# Editing an antibody Fv against a PTS EIIB domain

The starting design is an antibody Fv set against a PTS EIIB type-1 domain-containing protein from the Terrabacteria group. Every structure and binding effect here is predicted by computer rather than measured.

Target: MRDRALKFIEALGGIDNIEEIEGCITRLRGTVVDAGKVDLKKLKGLGIVGQPILMGKGIQIVVGTYAELIGTAINEIMRGK

Starting design: VH: EVQLVESGGGLVKPGGSLKLSCTASGFTFSSYSMSWVRQTPEKRLEWVAFISKSGKIKYYPDTVKGRFTISRDNAENTLYLQMSSLKSEDTAIYYCARGSNGPLAYWGLGTTLTVSS VL: DIQMTQSPSSLSASLGGRVTITCKASQDIFKDLAWYQHKPGKGPRLLIHYASTLQPGIPSRFSGSGSGRDYSFSISNLEPEDVATYYCLQGMDDLSFGAGTKLELK

Folding the sequences together gives this model.
Amino acid sequence: MRDRALKFIEALGGIDNIEEIEGCITRLRGTVVDAGKVDLKKLKGLGIVGQPILMGKGIQIVVGTYAELIGTAINEIMRGK
Amino acid sequence: EVQLVESGGGLVKPGGSLKLSCTASGFTFSSYSMSWVRQTPEKRLEWVAFISKSGKIKYYPDTVKGRFTISRDNAENTLYLQMSSLKSEDTAIYYCARGSNGPLAYWGLGTTLTVSS
Amino acid sequence: DIQMTQSPSSLSASLGGRVTITCKASQDIFKDLAWYQHKPGKGPRLLIHYASTLQPGIPSRFSGSGSGRDYSFSISNLEPEDVATYYCLQGMDDLSFGAGTKLELK
């Protein structure tokens, strides 16, 4: 899960661009600091369903059953673990 | 040992309501998301509800949306499924399952709902 | 939503034999596919996740493979306790199960 988490962090504009993120069943949901740093094309290349939803600072991505593990891994990396 | 025990199933007429419970033990209940999955008389398995760890986020497929409400009481280690406007196609064995670890690996034994005239 | 087509619906095989069950998704599910065993009176048992990874404690005579839309599950050296219904589950969007395969012994 760490390798997938690093790719999502990069596509979201890096650690400093993620305010919060959480996995919920099949979806990653959260908020970013600067929506302009989110690379939507890169997100679509990470094995997702449909289009990422980016509205204001909010983001939602359908990533599959491992969404909660990916979200946990992203948060662990953000905390320096 | 992780244990999930469903209860509250029974016989209900169409249009009726019923609330299922699932009591959890052997793990920190508040640290895990939970789901309800049902098995129909035709032996098909269908996911019917999801709730996040905190209880703030809930998801349902269109087949039950508006009729079913998942909830949890983390202090009592209990998951609920409130069902209303029940239809004959809701007849099934209902399982609770623990999430948060990828695919659902821990399931209860099920409780049976029958919706019949 | 993602449709799962599981084949066959039932099969009968001899002790010590080998069976193969397939699931086809309506779109790419990126190996987000699990296989479950279900016996009456019990909850489903997770055997395989991520198409090919065995759950801890599951015998190696169970195996899975596939990618994209096409996935296979096999049981070798069949034993009496393998009599059950088997399901695939896609986990990419809104969790959906295949229709199931009932395995019986001859």

Binder residues are marked HC (heavy chain) or LC (light chain), and unmarked residues belong to the target. Numbering runs sequentially along each chain.

HC Ser33 and HC Ser100 hydrogen-bond to Glu68, on a target helix. HC Trp47, HC Phe50, HC Tyr59 and LC Leu95 surround Ile25, on a loop, and HC Ile57 lies against Glu22 and Cys24. On another loop, Thr65 forms hydrogen bonds with LC Asp32 and LC Gly91, while HC Pro103 rests on Thr65 and Tyr66. LC Asp93 makes a salt bridge with Arg27.

Each mutant is built from, and compared with, the best design so far: the incumbent.

## Glycine in place of HC Ser33, aspartate in place of HC Asn101

These edits loosen the predicted hold on the target. Glycine in CDR-H1 lacks the hydroxyl that bonded to Glu68, and aspartate in CDR-H3 adds charge where asparagine grazed Leu69. The mutant has no reliable pose, and either edit could be responsible.

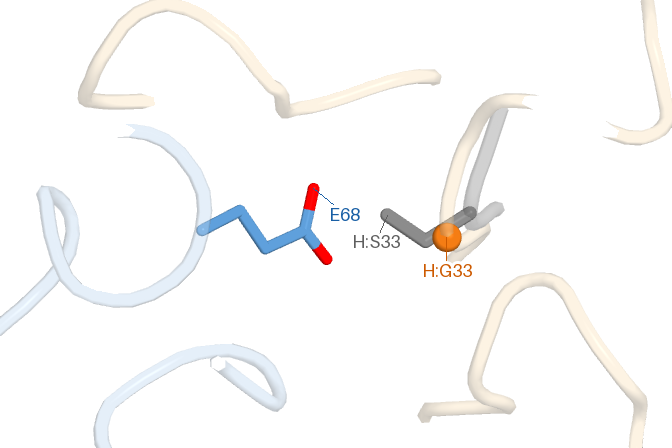
Glycine in place of HC Ser33 near Glu68, with the old side chain gray, the new orange and target residues blue. Each close-up shows one of several predicted models, with close polar atoms joined by dashes; only those that persist from model to model count as bonds in the text.

## Asparagine in place of both HC Ser33 and HC Ser100

For predicted binding, this pair is detrimental. Both serines hydrogen-bonded to Glu68. Asparagine can also donate hydrogen bonds, but its longer side chain may fit poorly here; no dependable pose is available to check.

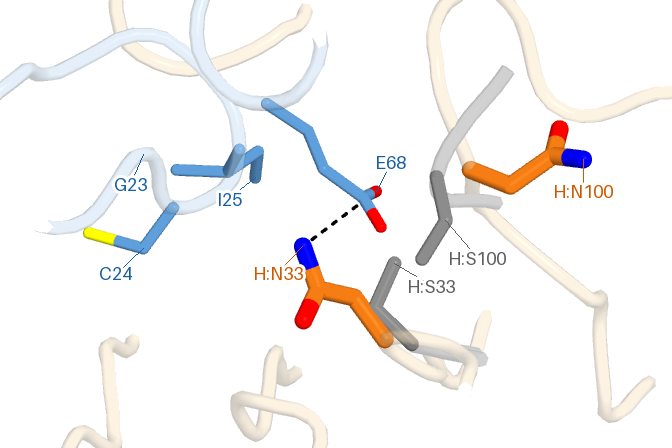
Asparagine in place of HC Ser33 and HC Ser100, with Cys24, Ile25 and Glu68.

## Glycine in place of HC Pro103, tyrosine in place of LC Phe30

Calculations indicate that these edits disfavor complex formation. Glycine removes the CDR-H3 ring that rested on Thr65 and Tyr66, while tyrosine adds a hydroxyl to the CDR-L1 ring beside Gly47. A floppier CDR-H3 is a plausible cause, but the mutant's placement is uncertain.

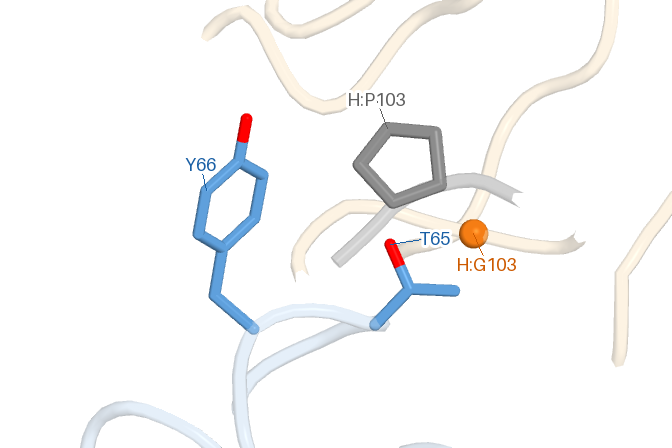
Glycine in place of HC Pro103, beside Thr65 and Tyr66.

## Leucine in place of LC Gly91

Against the incumbent, this edit is predicted to make a poorer binder. The CDR-L3 glycine made backbone hydrogen bonds with Thr65. Leucine has the same backbone groups, but its bulk may disturb that close approach. No convincing pose emerges.

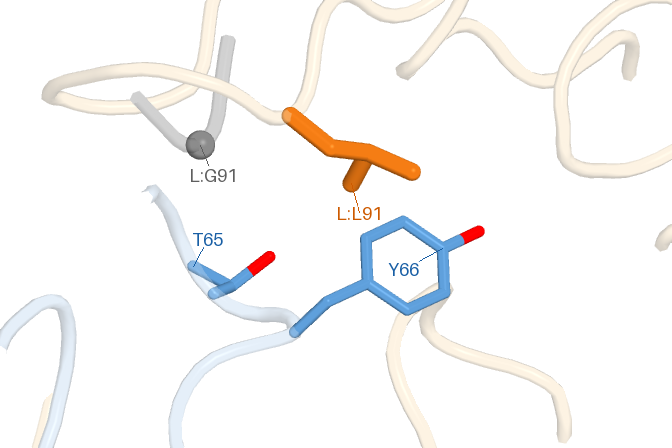
Leucine in place of LC Gly91, near Thr65 and Tyr66.

## Arginine in place of HC Tyr59, phenylalanine in place of LC His49

The modelled hold stays about as it was. The CDR-H2 tyrosine lay against Ile25 and Arg27; arginine keeps the Arg27 contact but puts two positive charges close together. In the LC framework, phenylalanine brushes Tyr66 much as histidine did. Neither edit is kept.

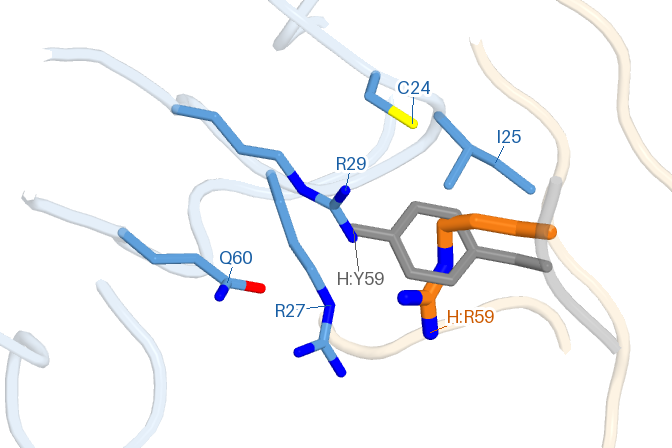
Arginine in place of HC Tyr59, with Ile25, Arg27 and Arg29.

## Histidine in place of HC Tyr59

For predicted binding, this edit is roughly neutral. The smaller ring only skims Ile25, Arg27 and Arg29, which suggests that the tyrosine's packing contributes little. The starting design remains the incumbent.

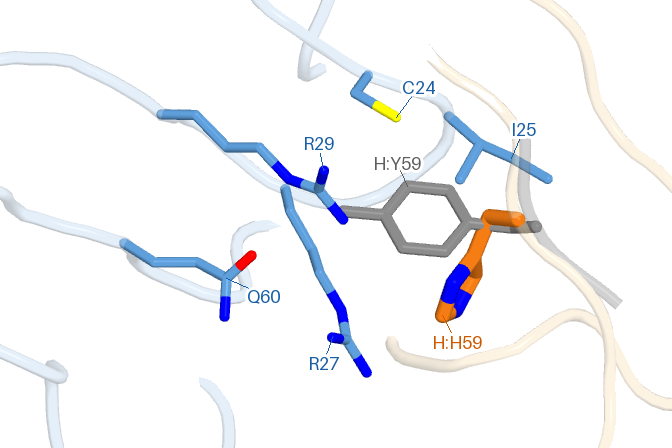
Histidine in place of HC Tyr59, with Ile25, Arg27 and Arg29.

## Phenylalanine in place of HC Asn101, methionine in place of HC Pro103

Calculations indicate little effect on complex formation. Phenylalanine reaches Thr26, where asparagine only grazed Leu69, and methionine keeps the proline's contact with Tyr66 but not Thr65. Backbone hydrogen bonds form from HC Gly102 to Thr65 and from LC Tyr50 to Tyr66, while HC Ser100 loses Glu68 and LC Leu95 loses Ile25. Gains and losses may cancel, and the incumbent stays.

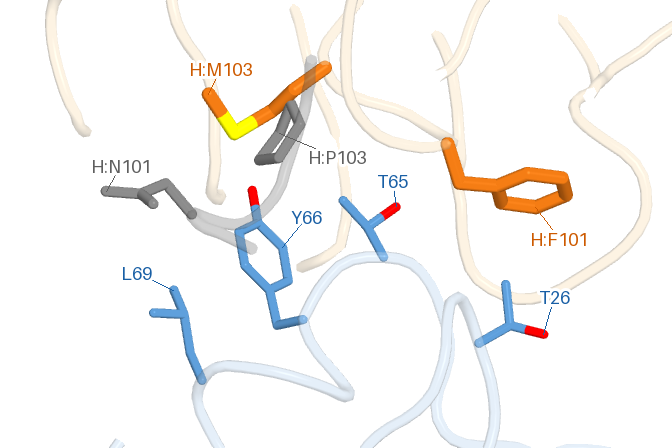
Phenylalanine in place of HC Asn101 and methionine in place of HC Pro103, with Thr26, Thr65, Tyr66 and Leu69.

## Aspartate in place of HC Gly102, glycine in place of HC Pro103

This pair is predicted to give a poorer binder. A charge arrives where glycine lightly touched Thr65, Tyr66 and Leu69, and the proline's packing goes. Both mutants with HC Gly103 lack a trustworthy pose, although neither tests that edit alone.

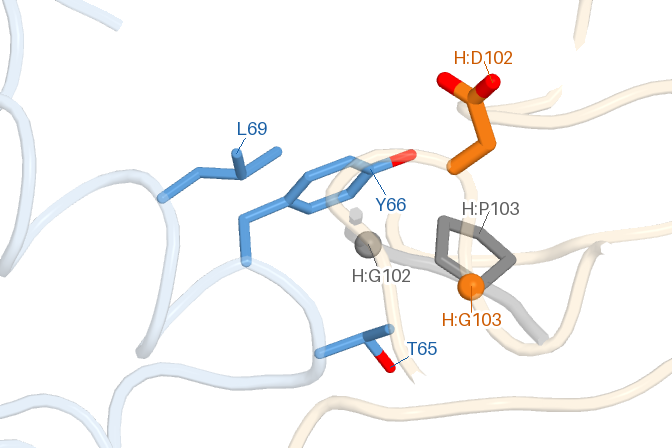
Aspartate in place of HC Gly102 and glycine in place of HC Pro103, overlaid on the earlier design's pose near Thr65, Tyr66 and Leu69.

## Arginine in place of LC Phe30

This edit tightens the predicted hold. Phenylalanine simply lay against Gly47; arginine keeps that contact and hydrogen-bonds to the backbone of Gly47 and Ile48. Exposed loop carbonyls likely suit its long, donor-rich side chain. Elsewhere, LC Asp94 gains a backbone hydrogen bond to Thr26, while LC Met92 leaves Ile48 and Val63. This mutant becomes the incumbent.

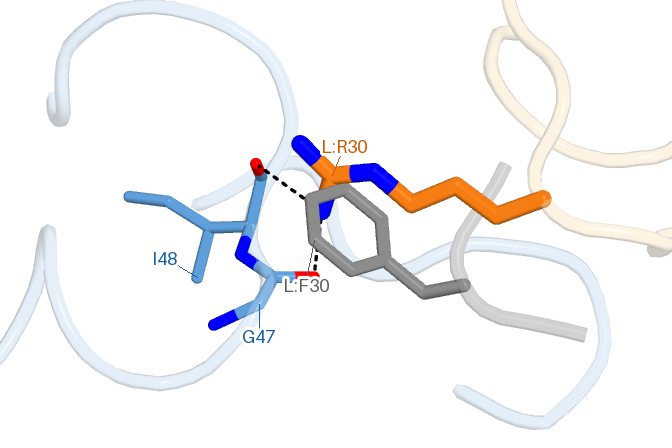
Arginine in place of LC Phe30, beside Gly47 and Ile48.

## Arginine in place of HC Gly102, tyrosine in place of LC Asp32

For predicted binding, these edits are severely detrimental. The CDR-L1 aspartate bonded to both the backbone and side chain of Thr65, an arrangement tyrosine is unlikely to copy. Arginine adds bulk near the same loop. Without a credible pose, crowding is only a guess.

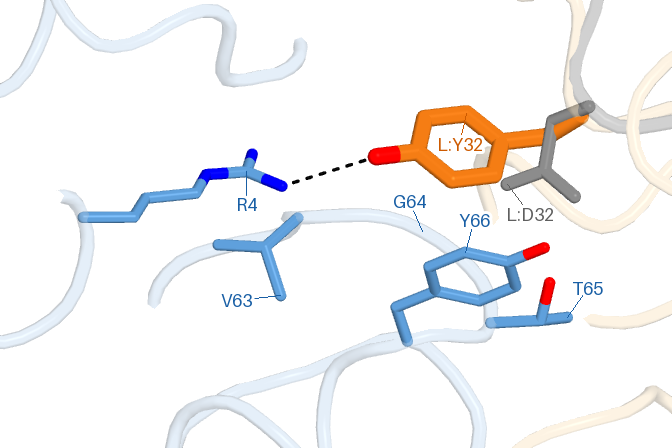
Tyrosine in place of LC Asp32, with Gly64, Thr65 and Tyr66.

## Alanine in place of HC Gly99

Calculations indicate that this edit disfavors complex formation, and they yield no reliable pose. The CDR-H3 glycine made only glancing contact with Glu68, so contacts do not explain the result.

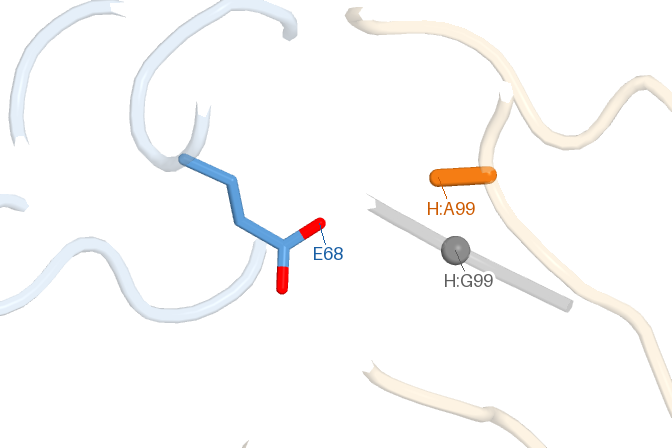
Alanine in place of HC Gly99, near Glu68.

## Tyrosine in place of HC Ile57, aspartate in place of HC Tyr59

Against the incumbent, this pair is predicted to make a better binder. Tyrosine keeps the isoleucine's contacts with Glu22 and Cys24, reaches Arg29 and hydrogen-bonds to Glu20. At HC position 59, the incumbent's tyrosine touched Cys24 and bonded to Arg27; aspartate instead forms a salt bridge with Arg29. HC Lys56 also pairs with Glu20, and HC Ser54 bonds to Glu22. CDR-H2 appears better matched to these charged strands, though the credit cannot be divided. Both edits carry forward.

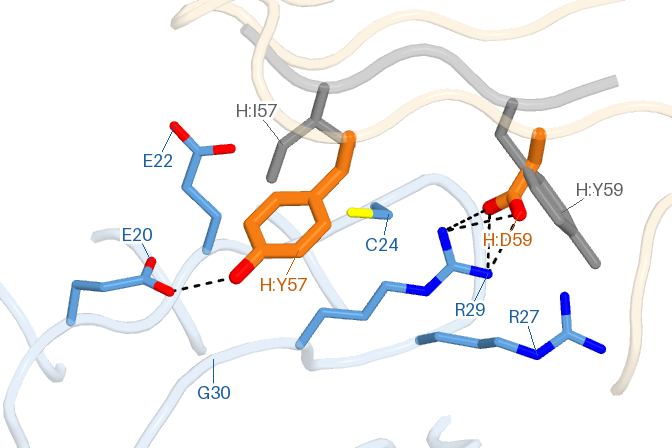
Tyrosine in place of HC Ile57 and aspartate in place of HC Tyr59, with Glu20, Glu22, Arg27 and Arg29.

## Asparagine in place of HC Tyr57, tryptophan in place of LC Gly91

The modelled hold becomes far looser. Asparagine bonds to Glu22 and touches Cys24 but loses Glu20 and Arg29. Tryptophan retains the backbone bonds to Thr65 and presses against Thr26 and Thr65, yet LC Asp32 loses its bond to the Thr65 backbone and HC Pro103 leaves Tyr66. As with leucine, bulk at LC position 91 may be disruptive, but either edit could contribute.

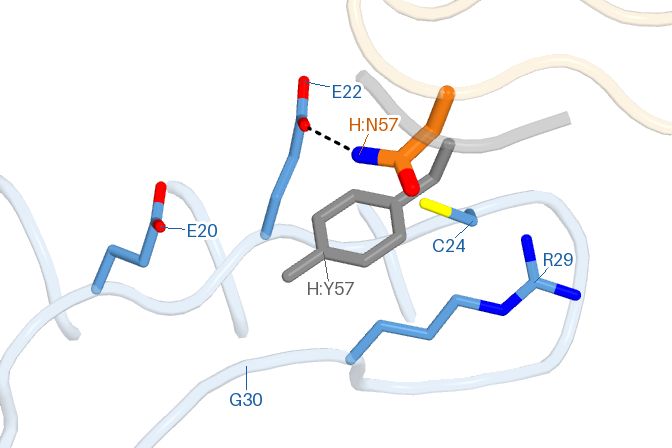
Asparagine in place of HC Tyr57, with Glu20, Glu22, Cys24 and Arg29.

## Lysine in place of HC Ser52

For predicted binding, this edit is strongly detrimental. The CDR-H2 serine hydrogen-bonded to Glu22. Lysine lies along Glu22 and Cys24, bonds to the Gly23 backbone and forms a salt bridge with Glu68. However, HC Ser54 loses Glu22 and HC Lys56 loses Glu20. The long side chain seems to win its own contacts at its neighbors' expense.

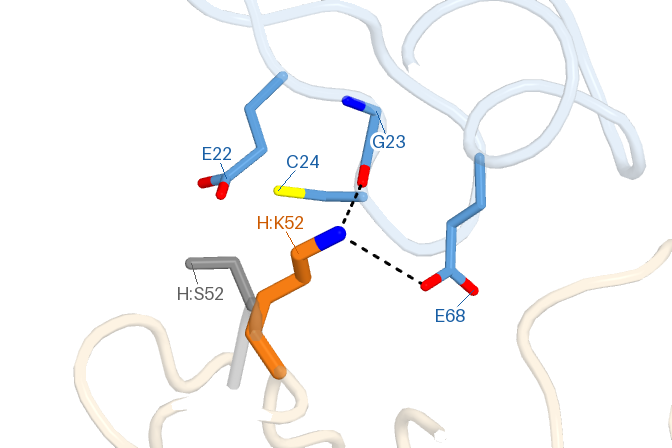
Lysine in place of HC Ser52, with Glu22, Gly23, Cys24 and Glu68.

## Aspartate in place of HC Ser54, serine in place of HC Gly102

Calculations indicate that this pair heavily disfavors complex formation. Aspartate replaces a CDR-H2 hydrogen bond to Glu22 with a like charge, so repulsion is a likely factor. The new serine skims only Thr65, and contacts from other residues to Gly64, Tyr66 and Glu68 are lost.

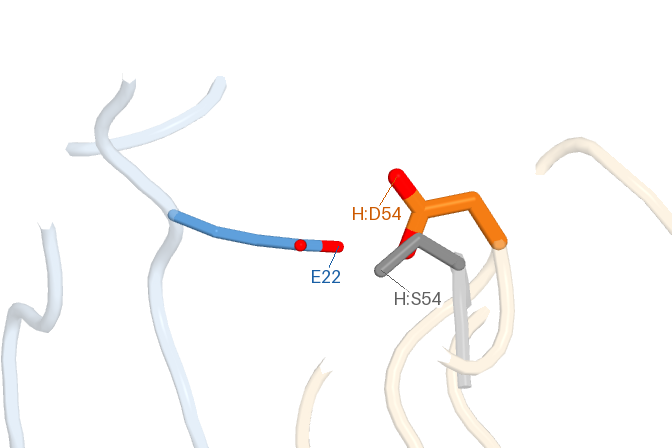
Aspartate in place of HC Ser54, beside Glu22.

## Isoleucine in place of HC Tyr57, lysine in place of HC Pro103

These edits are predicted to make a much poorer binder, with no dependable pose. Isoleucine cannot supply the tyrosine's hydrogen bond to Glu20, and lysine puts a flexible, charged chain where proline rested on Thr65 and Tyr66. Their separate effects are unknown.

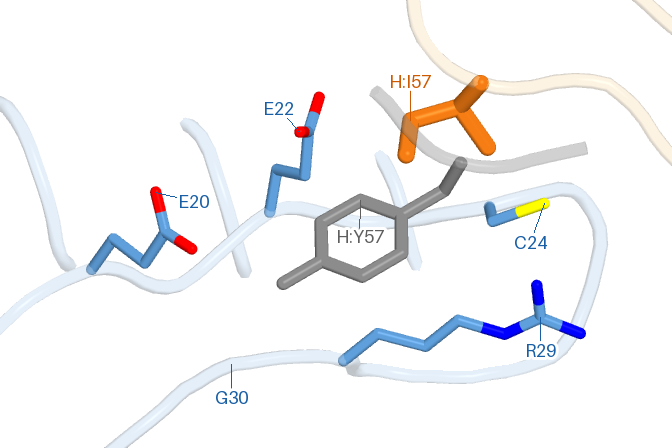
Isoleucine in place of HC Tyr57, with Glu20, Glu22, Cys24 and Arg29.

## Valine in place of HC Phe50, threonine in place of HC Ser52

This pair tightens the predicted hold. Valine keeps the phenylalanine's contacts with Cys24 and Ile25 but not Glu68. Threonine preserves the hydrogen bond to Glu22 and adds packing against Glu22 and Cys24. Backbone bonds form from HC Ser33 to Glu68 and from HC Ser54 to Glu22, although HC Ser100 loses its backbone bond to Glu68 and HC Tyr57 shifts from Glu22 and Cys24 to Gly30. Compact, branched side chains may let CDR-H2 settle more snugly. Both edits join the incumbent.

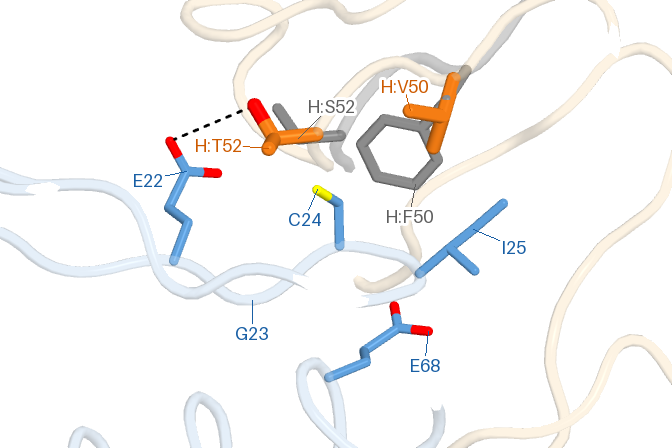
Valine in place of HC Phe50 and threonine in place of HC Ser52, with Glu22, Cys24, Ile25 and Glu68.

## Leucine in place of HC Lys53, proline in place of HC Gly99

For predicted binding, these edits are beneficial. Leucine in CDR-H2 grazes Glu22 as lysine did, and proline brushes Glu68 where the incumbent's glycine had no stable contact. HC Tyr57 regains Glu22, HC Asp59 trades a salt bridge with Arg27 for packing on Cys24, and HC Asn101 leaves Leu69. These shifts do not clearly explain the gain. Proline may stiffen CDR-H3 in a useful shape that alanine does not, but it is never tested alone. Both edits are kept.

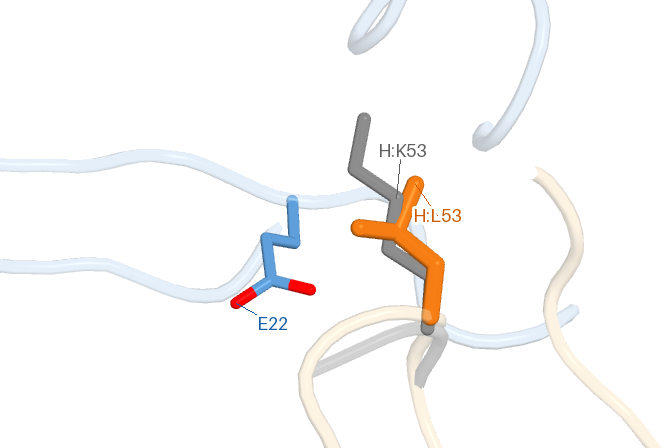
Leucine in place of HC Lys53, near Glu22.

## The final design

This last mutant is the best overall, with a confidently modelled interface and far better predicted binding than the start. It carries LC Arg30 together with HC Val50, HC Thr52, HC Leu53, HC Tyr57, HC Asp59 and HC Pro99.

Final design: VH: EVQLVESGGGLVKPGGSLKLSCTASGFTFSSYSMSWVRQTPEKRLEWVAVITLSGKYKDYPDTVKGRFTISRDNAENTLYLQMSSLKSEDTAIYYCARPSNGPLAYWGLGTTLTVSS VL: DIQMTQSPSSLSASLGGRVTITCKASQDIRKDLAWYQHKPGKGPRLLIHYASTLQPGIPSRFSGSGSGRDYSFSISNLEPEDVATYYCLQGMDDLSFGAGTKLELK

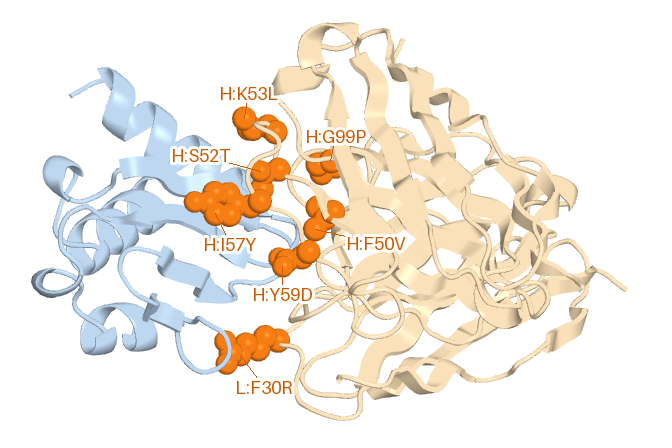
The whole final complex, with the target pale blue, the binder pale orange and side chains that differ from the start as orange spheres.

## What this target wants

Along the target's charged strands, the predictions favor small hydroxyl side chains at HC positions 52 and 54 for Glu22, HC Lys56 and HC Tyr57 for Glu20, and HC Asp59 for Arg29. LC Asp93 and LC Asp94 supply negative charge for Arg27. Ile25 takes hydrophobic cover from HC Trp47, HC Val50 and LC Leu95, and Glu68 takes hydrogen bonds from HC Ser33.

Around Thr65 and Tyr66, they favor keeping the hydrogen bonds of LC Asp32 and LC Gly91, with nonpolar packing from HC Pro103. The backbone of Gly47 and Ile48 suits a long hydrogen-bond donor, LC Arg30.

The predictions argue against lysine at HC position 52, alanine at HC position 99 and bulk at LC position 91. With less certainty, because the evidence comes from paired edits, they also discourage negative charge beside Glu22, replacing HC Ser33, HC Gly102 or LC Asp32, and glycine or lysine at HC position 103.